Engineering an antibody Fv against a Flavobacteriaceae N-acetyltransferase

The target is an N-acetyltransferase from Flavobacteriaceae, possibly one domain of it: MSLEIKKNDFLRQFETKIEDCLIKLEYSEQAKNIFLTRFEIHKSLPAEKYQDLFIKLVLDQLAEEEHKVVPTCPKVAAFFKKHRAEYKHLLPAGITL

The starting Fv, numbered sequentially along each chain: VH: QVQLVESGGGVVKPGGSLRVSCVVSGFTVGEYFMHWVRQAPGKGLEWVSSIIGETDIINYAESVKGRFTISRDNAKNSLYLQMNSLRAEDTAVYYCARELDPRNPLFDLAPWGQGTLVTVSS VL: QAVVTQPPSVSGAPGQRVIISCTGSGSNNFSGNYVHWYQQLPGTAPKLLIYGDNNRPSGVPDRFSGSKSGTSASLAITGLQAEDEADYYCQSLLDAAQLVFGGGTKLTVL

In silico complex, binder last:
């Protein structure tokens, strides 16, 4: 399953809508460093279906754009820990999780 | 009302260990990015280490990696810096500082504590 | 090497305008990074003076201002007063999410 991820630079968030229900991940950007700061999923959506998929698609897009990622949001940090071998290369040098 | 108070500074011999502490009030230590910054006597400011948000993401200056450990205790609302294998060049006033906004982290530091002096001397 | 450079000292007479520069080199060229400024009065902790290149925290007089262009940032102080005599530091973020301070500038009020 694929979702269409929109980067909303005005609100500083990645977002998608599923049947008018919002999923969003707020960010802060400084040079090539992206801080992923707050995840929200509309309560009508099954988080077990969409949460990890959305986070994966955002991280895969950021990796393709050669960004480094600092997951300060607990839900994104948990995703990193669960998928460490796949995503640890996105962490800036010297940062441990 | 927001306050940061460092303690635990003192005199220690080269190769020794010391832990400095920062007790915070007016905010929850675990909700903010927290930083240690030091200043050698008569010298400029030097960043030492950060612990970021609720996730315990940690970063160190190259000069202290492997010797210093940052940590926090949310129940005591405290930030710590454990300093091992101390050297003369580690002599400094050690400040703890908070990042201004964890939702838009610019790495701007406010407020700061008043510092605690660590002297590494034979 | 990633360095942030400030002049070691600047001076001015009361009422005048002074500018303190901050220049990035190497991987810290300021084009994608914010620059912050701190004032350190003698014997005290640093205080955030300017953040995000040009924003003043509450309580900082509007005679303090920041700007950034290219690899250089500036702190301007107008209407210089005796109590402005202090050390001033710029600070930015390195590529590896590490913080870097300039060497500091001592401002003397003549």
């Amino acid at each position: 399953m694929s979702l269409e991820i929109k980067k909303n630079d005005f609100l500083r968030q990645f977002e998608t809508k599923i049947e008018d229900c919002l999923i969003k991940l707020e960010y802060s950007e400084q040079a090539k460093n992206i801080f992923l700061t707050r995840f929200e999923i509309h309560k009508s959506l099954p988080a077990e279906k969409y949460q990890d998929l959305f986070i994966k698609l955002v991280l895969d897009q950021l990796a393709e754009e050669e960004h480094k990622v600092v997951p300060t949001c607990p839900k994104v940090a948990a995703f990193f820990k669960k998928h460490r071998a796949e995503y640890k290369h996105l962490l800036p040098a010297g940062i441990t999780l | 009302q927001v306050q940061l108070v460092e303690s635990g500074g003192g005199v220690v011999k080269p190769g020794g260990s010391l832990r400095v502490s920062c007790v915070v009030s007016g905010f929850t230590v675990g909700e903010y990015f927290m930083h240690w910054v030091r200043q050698a006597p008569g010298k400029g400011l030097e960043w030492v280490s950060s612990i970021i948000g609720e996730t315990d993401i940690i970063n160190y200056a190259e000069s202290v990696k492997g010797r210093f450990t940052i940590s926090r205790d949310n129940a005591k609302n405290s930030l710590y810096l454990q300093m091992n294998s101390l050297r003369a060049e580690d002599t400094a006033v050690y400040y703890c500082a908070r990042e201004l906004d964890p939702r838009n982290p610019l790495f701007d530091l406010a407020p700061w504590g008043q510092g605690t002096l660590v002297t590494v001397s034979s | 090497q990633a360095v942030v450079t400030q002049p070691p000292s600047v001076s001015g007479a009361p009422g005048q305008r002074v500018i303190i520069s901050c220049t990035g080199s190497g991987s810290n060229n300021f084009s994608g990074n914010y620059v912050h400024w701190y004032q350190q009065l003698p014997g005290t902790a640093p205080k955030l003076l300017i953040y995000g290149d040009n924003n003043r925290p509450s309580g900082v007089p509007d005679r303090f201002s920041g700007s950034k262009s290219g690899t250089s940032a500036s702190l301007a102080i107008t209407g210089l007063q005796a109590e402005d005599e202090a050390d001033y530091y710029c600070q930015s973020l390195l590529d590896a999410a590490q913080l870097v301070f300039g060497g500091g500038t001592k401002l003397t009020v003549l």

All structures and outcomes here come from computation, not measurement, and real binding may differ.

1. VL L93S replaces a CDR-L3 leucine that lies against target Gln30 and Phe35. Binding drops sharply, per the model, and the starting design remains the parent. Serine hydrogen-bonds to Gln30 but leaves Phe35, and VL Tyr34 loses its backbone hydrogen bond to Gln30. The new polar contact apparently cannot make up for the leucine's packing.

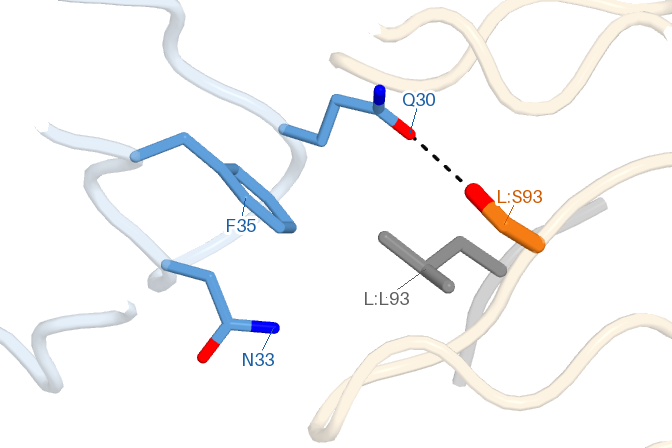
VL L93S beside target Gln30, Asn33 and Phe35, with the old side chain gray, the new one orange and target residues blue. Throughout, dashed lines are the polar contacts of just the one model drawn; only those that persist from model to model count as bonds in the text.

2. This mutant combines VH T55V and N104Q with VL G32D and D95R. VH Thr55 contacts target Thr72, Pro74 and Ala77, and VH Asn104 hydrogen-bonds to target Arg12 and Ser28. VL Gly32 and Asp95 make backbone hydrogen bonds to target Ala31 and Asn33, respectively. Predicted affinity decreases, so the parent stays. Valine loses Thr72, and only the bond to Ala31 survives among those hydrogen bonds, which may explain the decline.

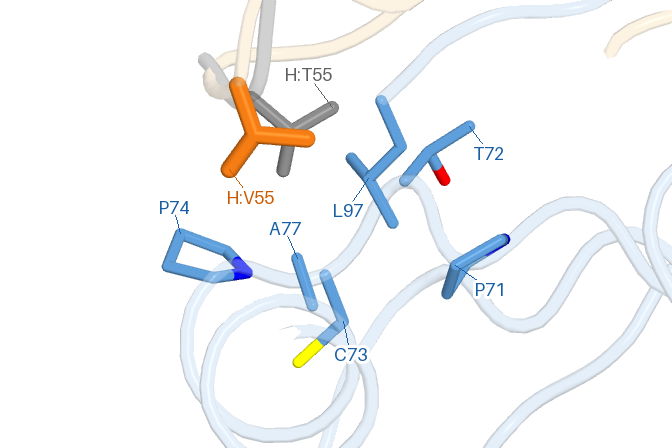
VH T55V near target Thr72, Pro74 and Ala77.

3. The substitutions are VL N33S, N55K, A96N and A97V. VL Ala97 rests on target Pro92, while the other three touch the target lightly or not at all. The prediction reads as a gain for binding, and all four are carried forward. VL Val97 reaches target Phe35 and Ile95 as well as Pro92. Fuller coverage of this hydrophobic patch is a plausible cause, though valine is not tested alone.

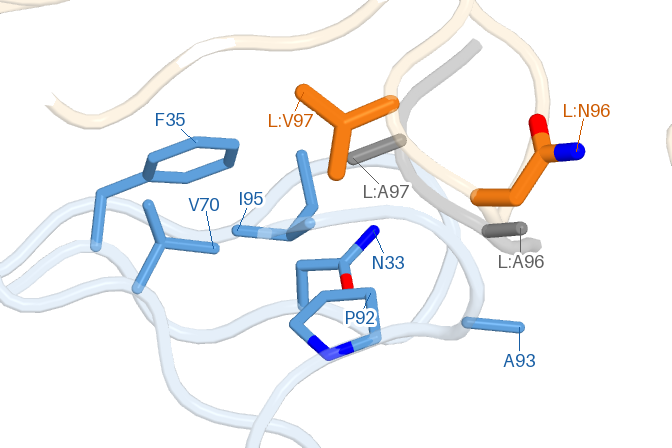
VL A97V and A96N near target Phe35, Pro92, Ala93 and Ile95.

4. VH I52D, I57L and D101G accompany VL L94S. In CDR-H2, Ile52 contacts target Thr72, and Ile57 covers target Val70, Pro71 and Leu97; the other two contribute little contact. According to the prediction, this mutant binds better and becomes the parent. VH Leu57 adds target Ile95, while VH Asp52 only grazes Thr72. Leucine's shape may suit this nonpolar surface, but the credit belongs to the set.

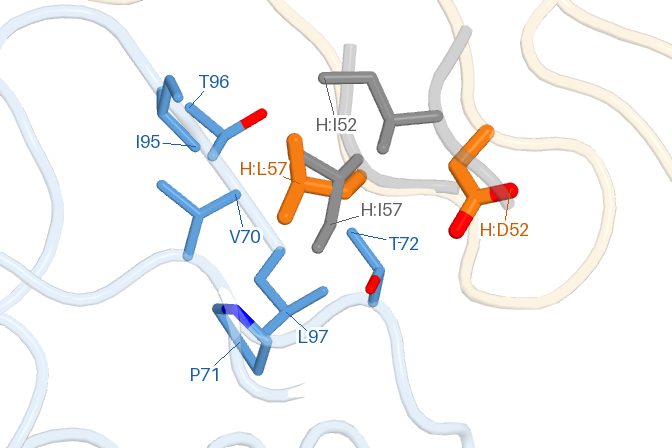
VH I57L and I52D near target Val70, Pro71, Thr72, Ile95 and Leu97.

5. VH D52N, R103S and L106S join VL N96Y. The old residues merely brush target Thr72, Thr37, Gln30 and the Pro92 loop, respectively. Modelled affinity holds, and the parent is retained. The replacements are equally peripheral, which suggests that these positions tolerate varied chemistry.

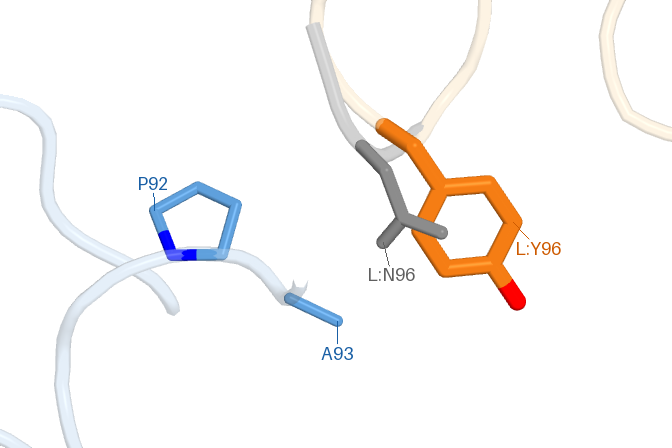
VL N96Y near target Pro92 and Ala93.

6. VH D52I is combined with VL S33N, D95G and V97A. VH Asp52 skims target Thr72, and VL Ser33 contacts target Ala31. VL Asp95 forms a salt bridge with target Lys32 and a backbone hydrogen bond to Asn33, and VL Val97 fills the Phe35 patch. The parent is expected to remain much the better binder. Isoleucine regains Thr72, but glycine loses both polar links and alanine keeps only Pro92. Trimming CDR-L3 probably costs more than is recovered.

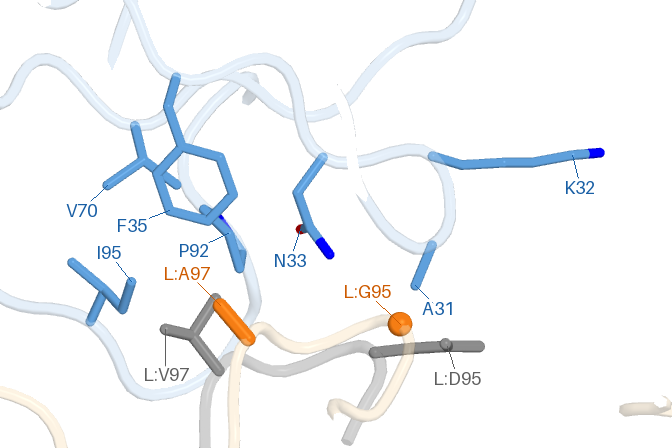
VL V97A and D95G near target Lys32, Asn33, Phe35, Pro92 and Ile95.

7. VH D52Y, L57P, L106R and F107Y come together. Leu57 spans four nonpolar target residues, Phe107 meets target Phe35, and the other two have marginal contacts. Binding falls steeply, per the model, and the set is dropped. The tyrosines contact Thr72 and Phe35, but proline loses Pro71 and Ile95. A backbone hydrogen bond between VH Thr55 and target Lys81 also disappears, so proline may distort CDR-H2.

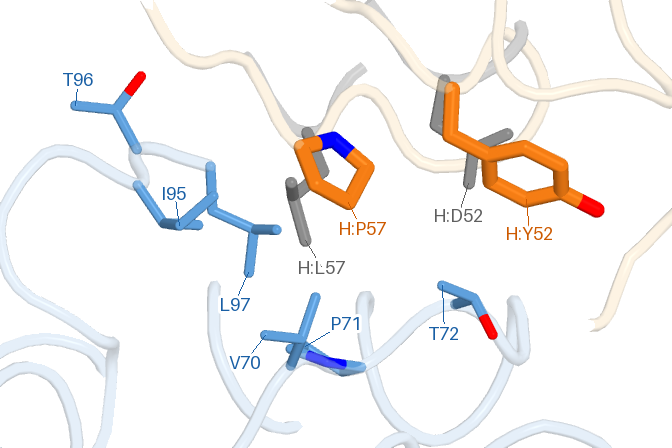
VH L57P and D52Y near target Val70, Pro71, Thr72, Ile95 and Leu97.

8. VH I58T, R103L and L106N accompany VL L93F. VH Ile58 pairs backbone to backbone with target Thr96, VL Leu93 contacts target Gln30 and Ala31, and the CDR-H3 pair barely reaches the target. Affinity is predicted to decrease greatly, leaving the parent in place. The backbone pairing survives, but phenylalanine loses Ala31, VL Val97 leaves Phe35, and the Lys81 bond breaks. The aromatic ring may fit poorly, although it is not isolated here.

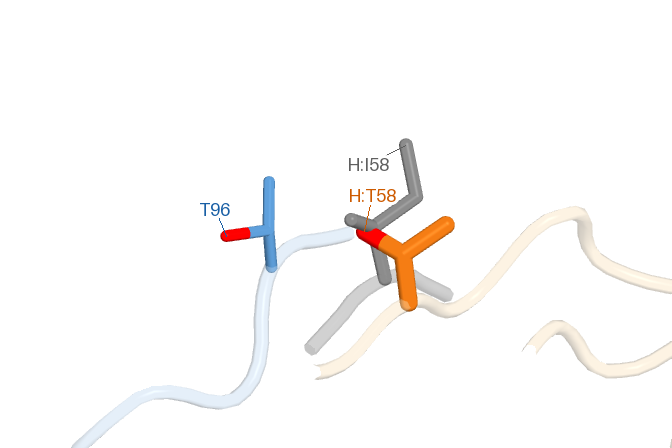
VH I58T beside target Thr96.

9. VL N96A shortens a residue at the fringe of target Pro92, Ala93 and Ile95. The prediction makes this a non-event for binding, and asparagine stays. Alanine remains peripheral, while neighboring VL Asp95 loses its salt bridge to target Lys32, hinting that the bridge is dispensable.

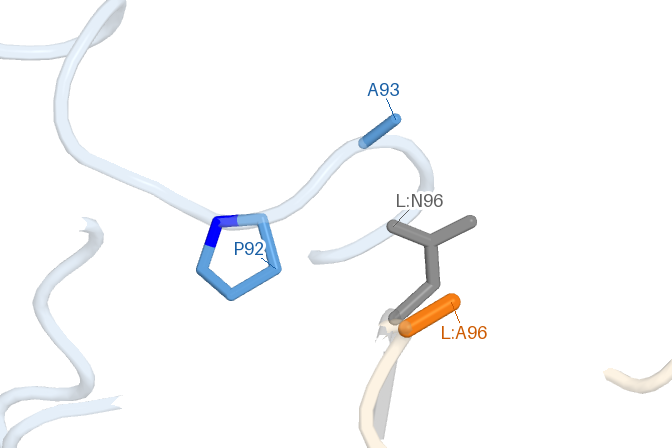
VL N96A near target Pro92 and Ala93.

10. VH N59T alters a residue resting on target Ile95. According to the prediction, the mutant binds about as well as the parent, which is kept. Threonine preserves the contact, so either small polar side chain seems adequate.

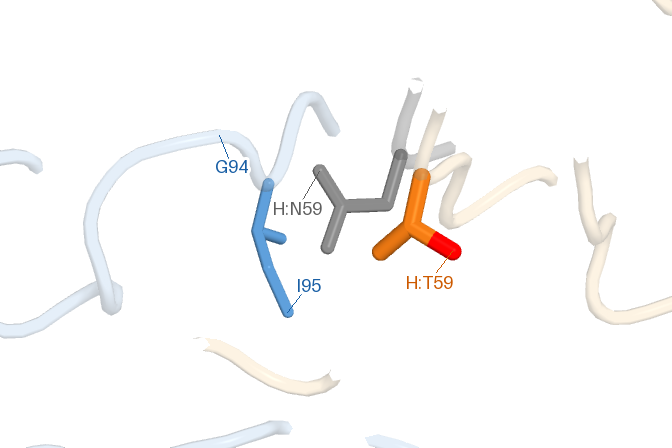
VH N59T near target Gly94 and Ile95.

11. VH L106I and F107I join VL D95P and V97M. VH Leu106 grazes target Gln30, VH Phe107 and VL Val97 both contact target Phe35, and VL Asp95 engages target Lys32 and Asn33. Computed affinity decreases sharply, and none is kept. Methionine adds Val70, but VH Ile107 loses Phe35, and proline loses Lys32 while retaining the Asn33 bond. Removing the aromatic partner of Phe35 is one likely cost.

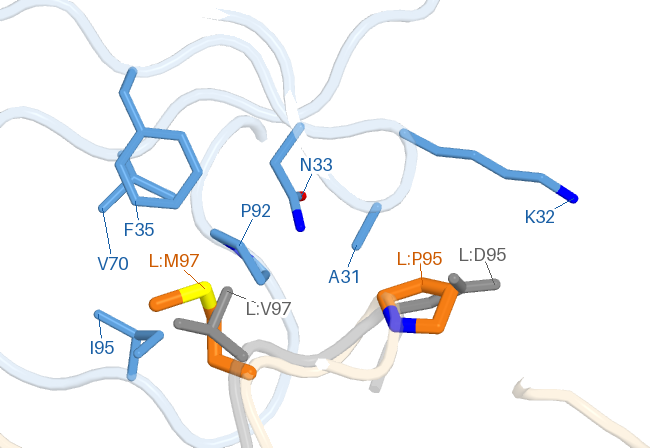
VL V97M and D95P near target Lys32, Asn33, Phe35, Val70, Pro92 and Ile95.

12. VH E54L replaces a CDR-H2 glutamate lying against target Pro74. The mutant is expected to outperform the parent and takes its place. Leucine only brushes Thr72 and Pro74, so the contacts do not explain the gain. Removing a charge from beside a nonpolar ring may help.

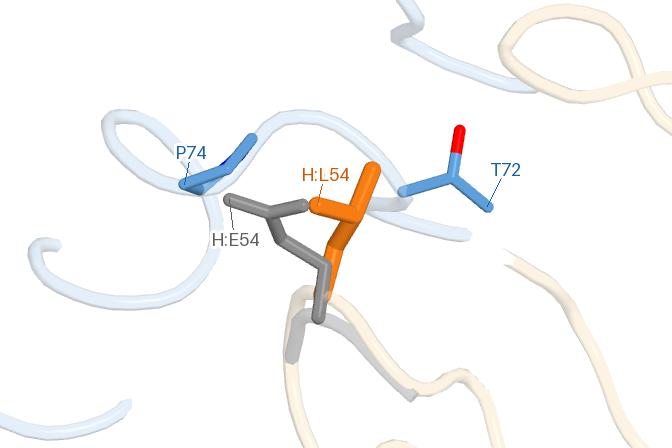
VH E54L near target Thr72 and Pro74.

13. VH F33L and D56S accompany VL L93Y and D95S. VH Phe33 lies on target Thr72, VH Asp56 skims target Thr96, VL Leu93 contacts target Gln30, and VL Asp95 engages target Lys32 and Asn33. Binding drops heavily, per the model, and the parent stands. Tyrosine hydrogen-bonds to Gln30, but VH Leu33 has no stable contact and VL Ser95 loses Lys32. VL Tyr34 and Val97 also leave Gln30 and Phe35, respectively, so lost packing probably dominates.

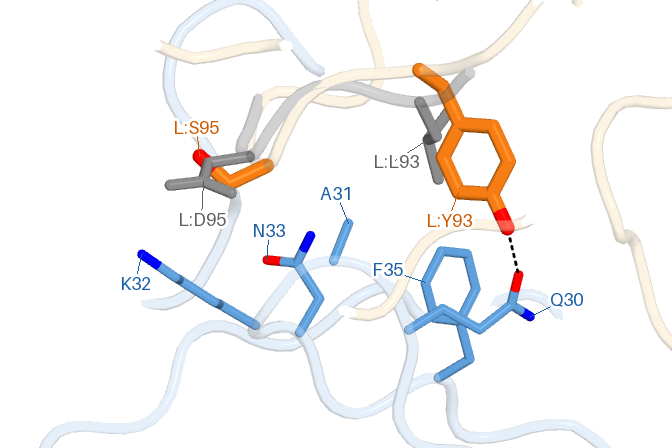
VL D95S and L93Y near target Gln30, Ala31, Lys32, Asn33 and Phe35.

14. VL D95Q removes the charge that pairs with target Lys32. Predicted affinity stays put, and aspartate is retained. Glutamine still lies against Lys32 and keeps the backbone hydrogen bond to Asn33, supporting the inference that the salt bridge matters little.

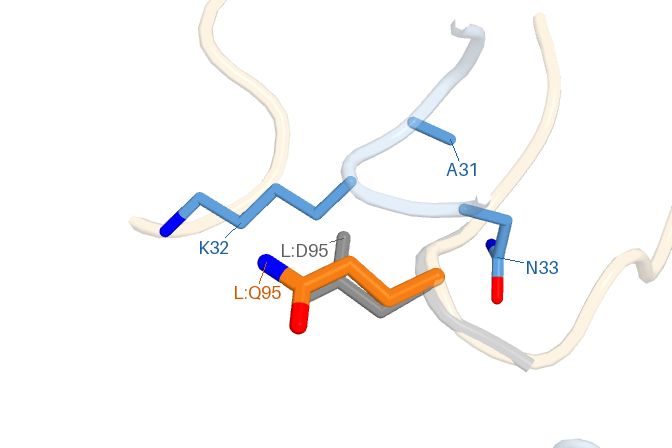
VL D95Q near target Ala31, Lys32 and Asn33.

15. VH I58D changes the residue whose backbone pairs with target Thr96. The prediction amounts to a loss for binding, so isoleucine stays. Aspartate keeps the pairing and adds another hydrogen bond to Thr96, but VH Thr55 loses its bond to target Lys81. The isoleucine side chain may help hold CDR-H2 in position.

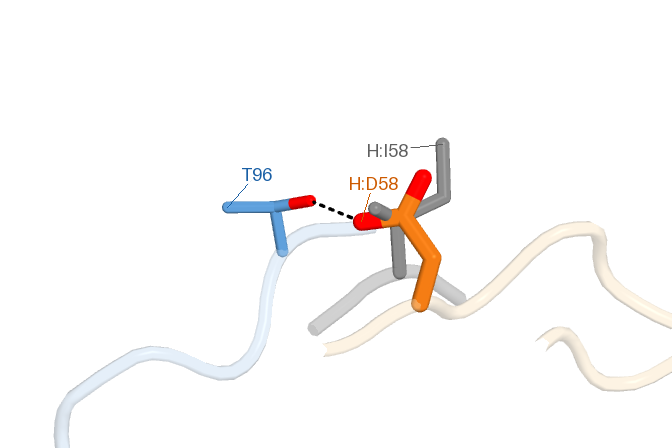
VH I58D beside target Thr96.

16. VH D52S and L54P join VL S33A and Y34S. The VH pair sits lightly near target Thr72 and Pro74, VL Ser33 grazes target Ala31, and VL Tyr34 lies on target Gln30. According to the prediction, the mutant binds worse than the parent and is set aside. Proline meets Pro74, alanine meets Ala31, and VL Ser34 hydrogen-bonds to Gln30. These gains may not offset losing the tyrosine's packing and the Lys81 bond.

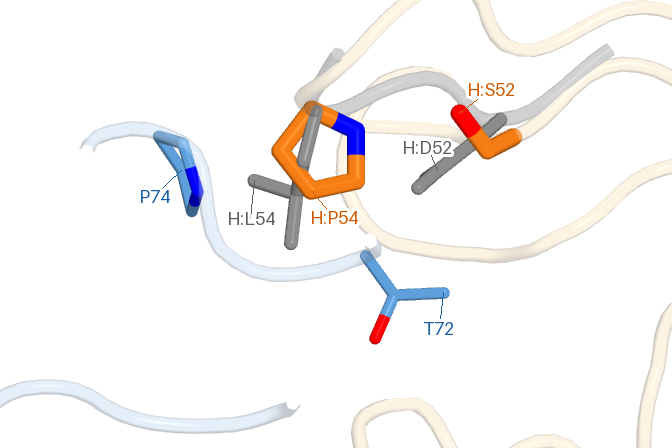
VH L54P and D52S near target Thr72 and Pro74.

17. VH L57Q and N59F accompany VL S31Y and L93Y. VH Leu57 covers target Pro71, Ile95 and Leu97, and VH Asn59 also contacts Ile95. VL Ser31 grazes target Ala31, and VL Leu93 meets target Gln30. Modelled affinity decreases greatly, and the parent remains. Glutamine bonds to the Pro71 backbone and VL Tyr93 broadens its contacts, yet the backbone bonds of VH Thr55, VH Ile58 and VL Asp95 to Lys81, Thr96 and Asn33 all break. The bulkier side chains may displace the loops.

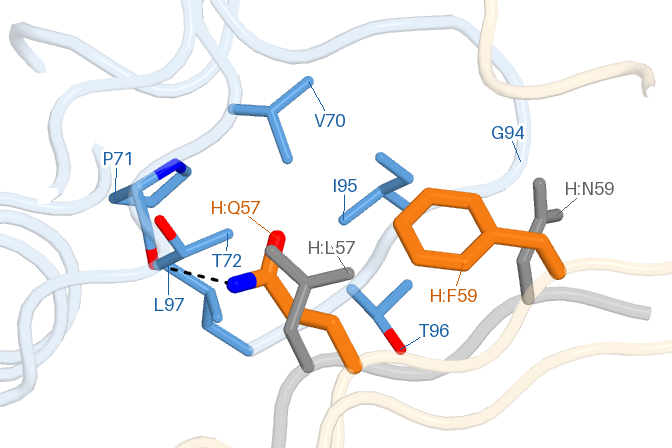
VH L57Q and N59F near target Pro71, Ile95, Thr96 and Leu97.

18. VH L54E, N104D and L106Y join VL S33N. VH Asn104 hydrogen-bonds to target Ser28, while the others make only glancing contacts. The parent is expected to bind better and is kept. VL Asn33 bonds to the backbone of target Ala31, but VH Asp104 has no stable contact, and glutamate returns to Pro74. That reversal probably contributes, given mutant 12.

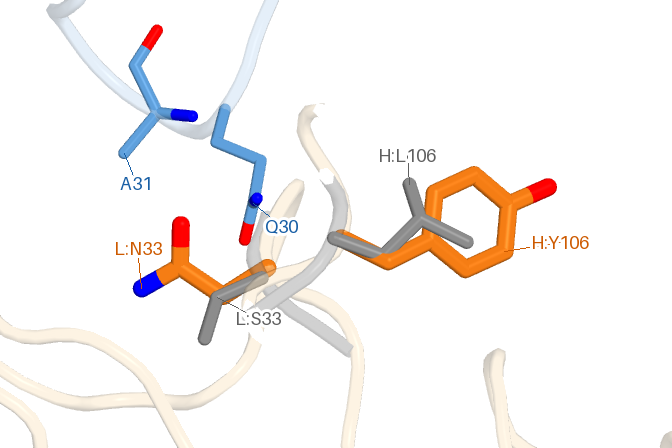
VL S33N and VH L106Y near target Gln30 and Ala31.

The best design overall is mutant 12, which is predicted to bind far better than the start, with a confidently modelled interface. It carries VH I52D, E54L, I57L and D101G, and VL N33S, N55K, L94S, A96N and A97V.

Its sequence is: VH: QVQLVESGGGVVKPGGSLRVSCVVSGFTVGEYFMHWVRQAPGKGLEWVSSIDGLTDLINYAESVKGRFTISRDNAKNSLYLQMNSLRAEDTAVYYCARELGPRNPLFDLAPWGQGTLVTVSS VL: QAVVTQPPSVSGAPGQRVIISCTGSGSNNFSGSYVHWYQQLPGTAPKLLIYGDNKRPSGVPDRFSGSKSGTSASLAITGLQAEDEADYYCQSLSDNVQLVFGGGTKLTVL

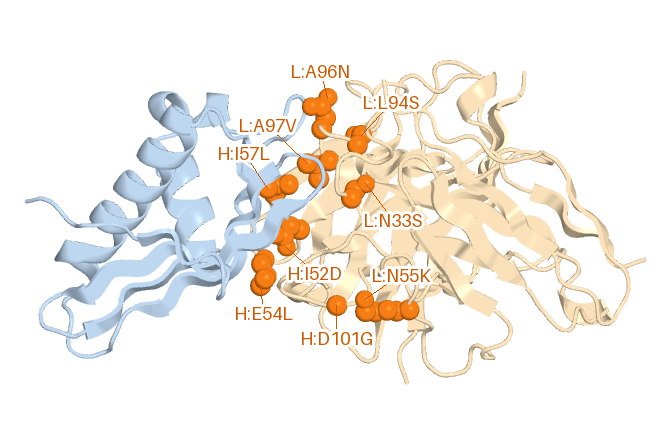
The final complex, with the target pale blue, the binder pale orange and side chains that differ from the start as orange spheres.

The predictions favor a binder that covers two neighboring nonpolar surfaces. VH Leu57 spans target Pro71, Ile95 and Leu97, while VL Val97 spans target Phe35, Pro92 and Ile95, with aromatic VH Phe107 also on Phe35. VH Phe33 meets target Thr72, and VL Leu93 and Tyr34 meet target Gln30. Leucine is preferred to glutamate at VH 54, and isoleucine to aspartate at VH 58. Several of these preferences rest on combined substitutions and remain tentative.

The favored designs also keep the backbone hydrogen bonds of VH Thr55, VH Ile58 and VL Asp95 to target Lys81, Thr96 and Asn33. VL 95 accepts aspartate or glutamine, VH 59 asparagine or threonine, and VL 96 several side chains. The predictions argue against serine or aromatic residues at VL 93, mutants that introduce proline into the contact loops, and new hydrogen bonds gained at the expense of packing or existing backbone bonds.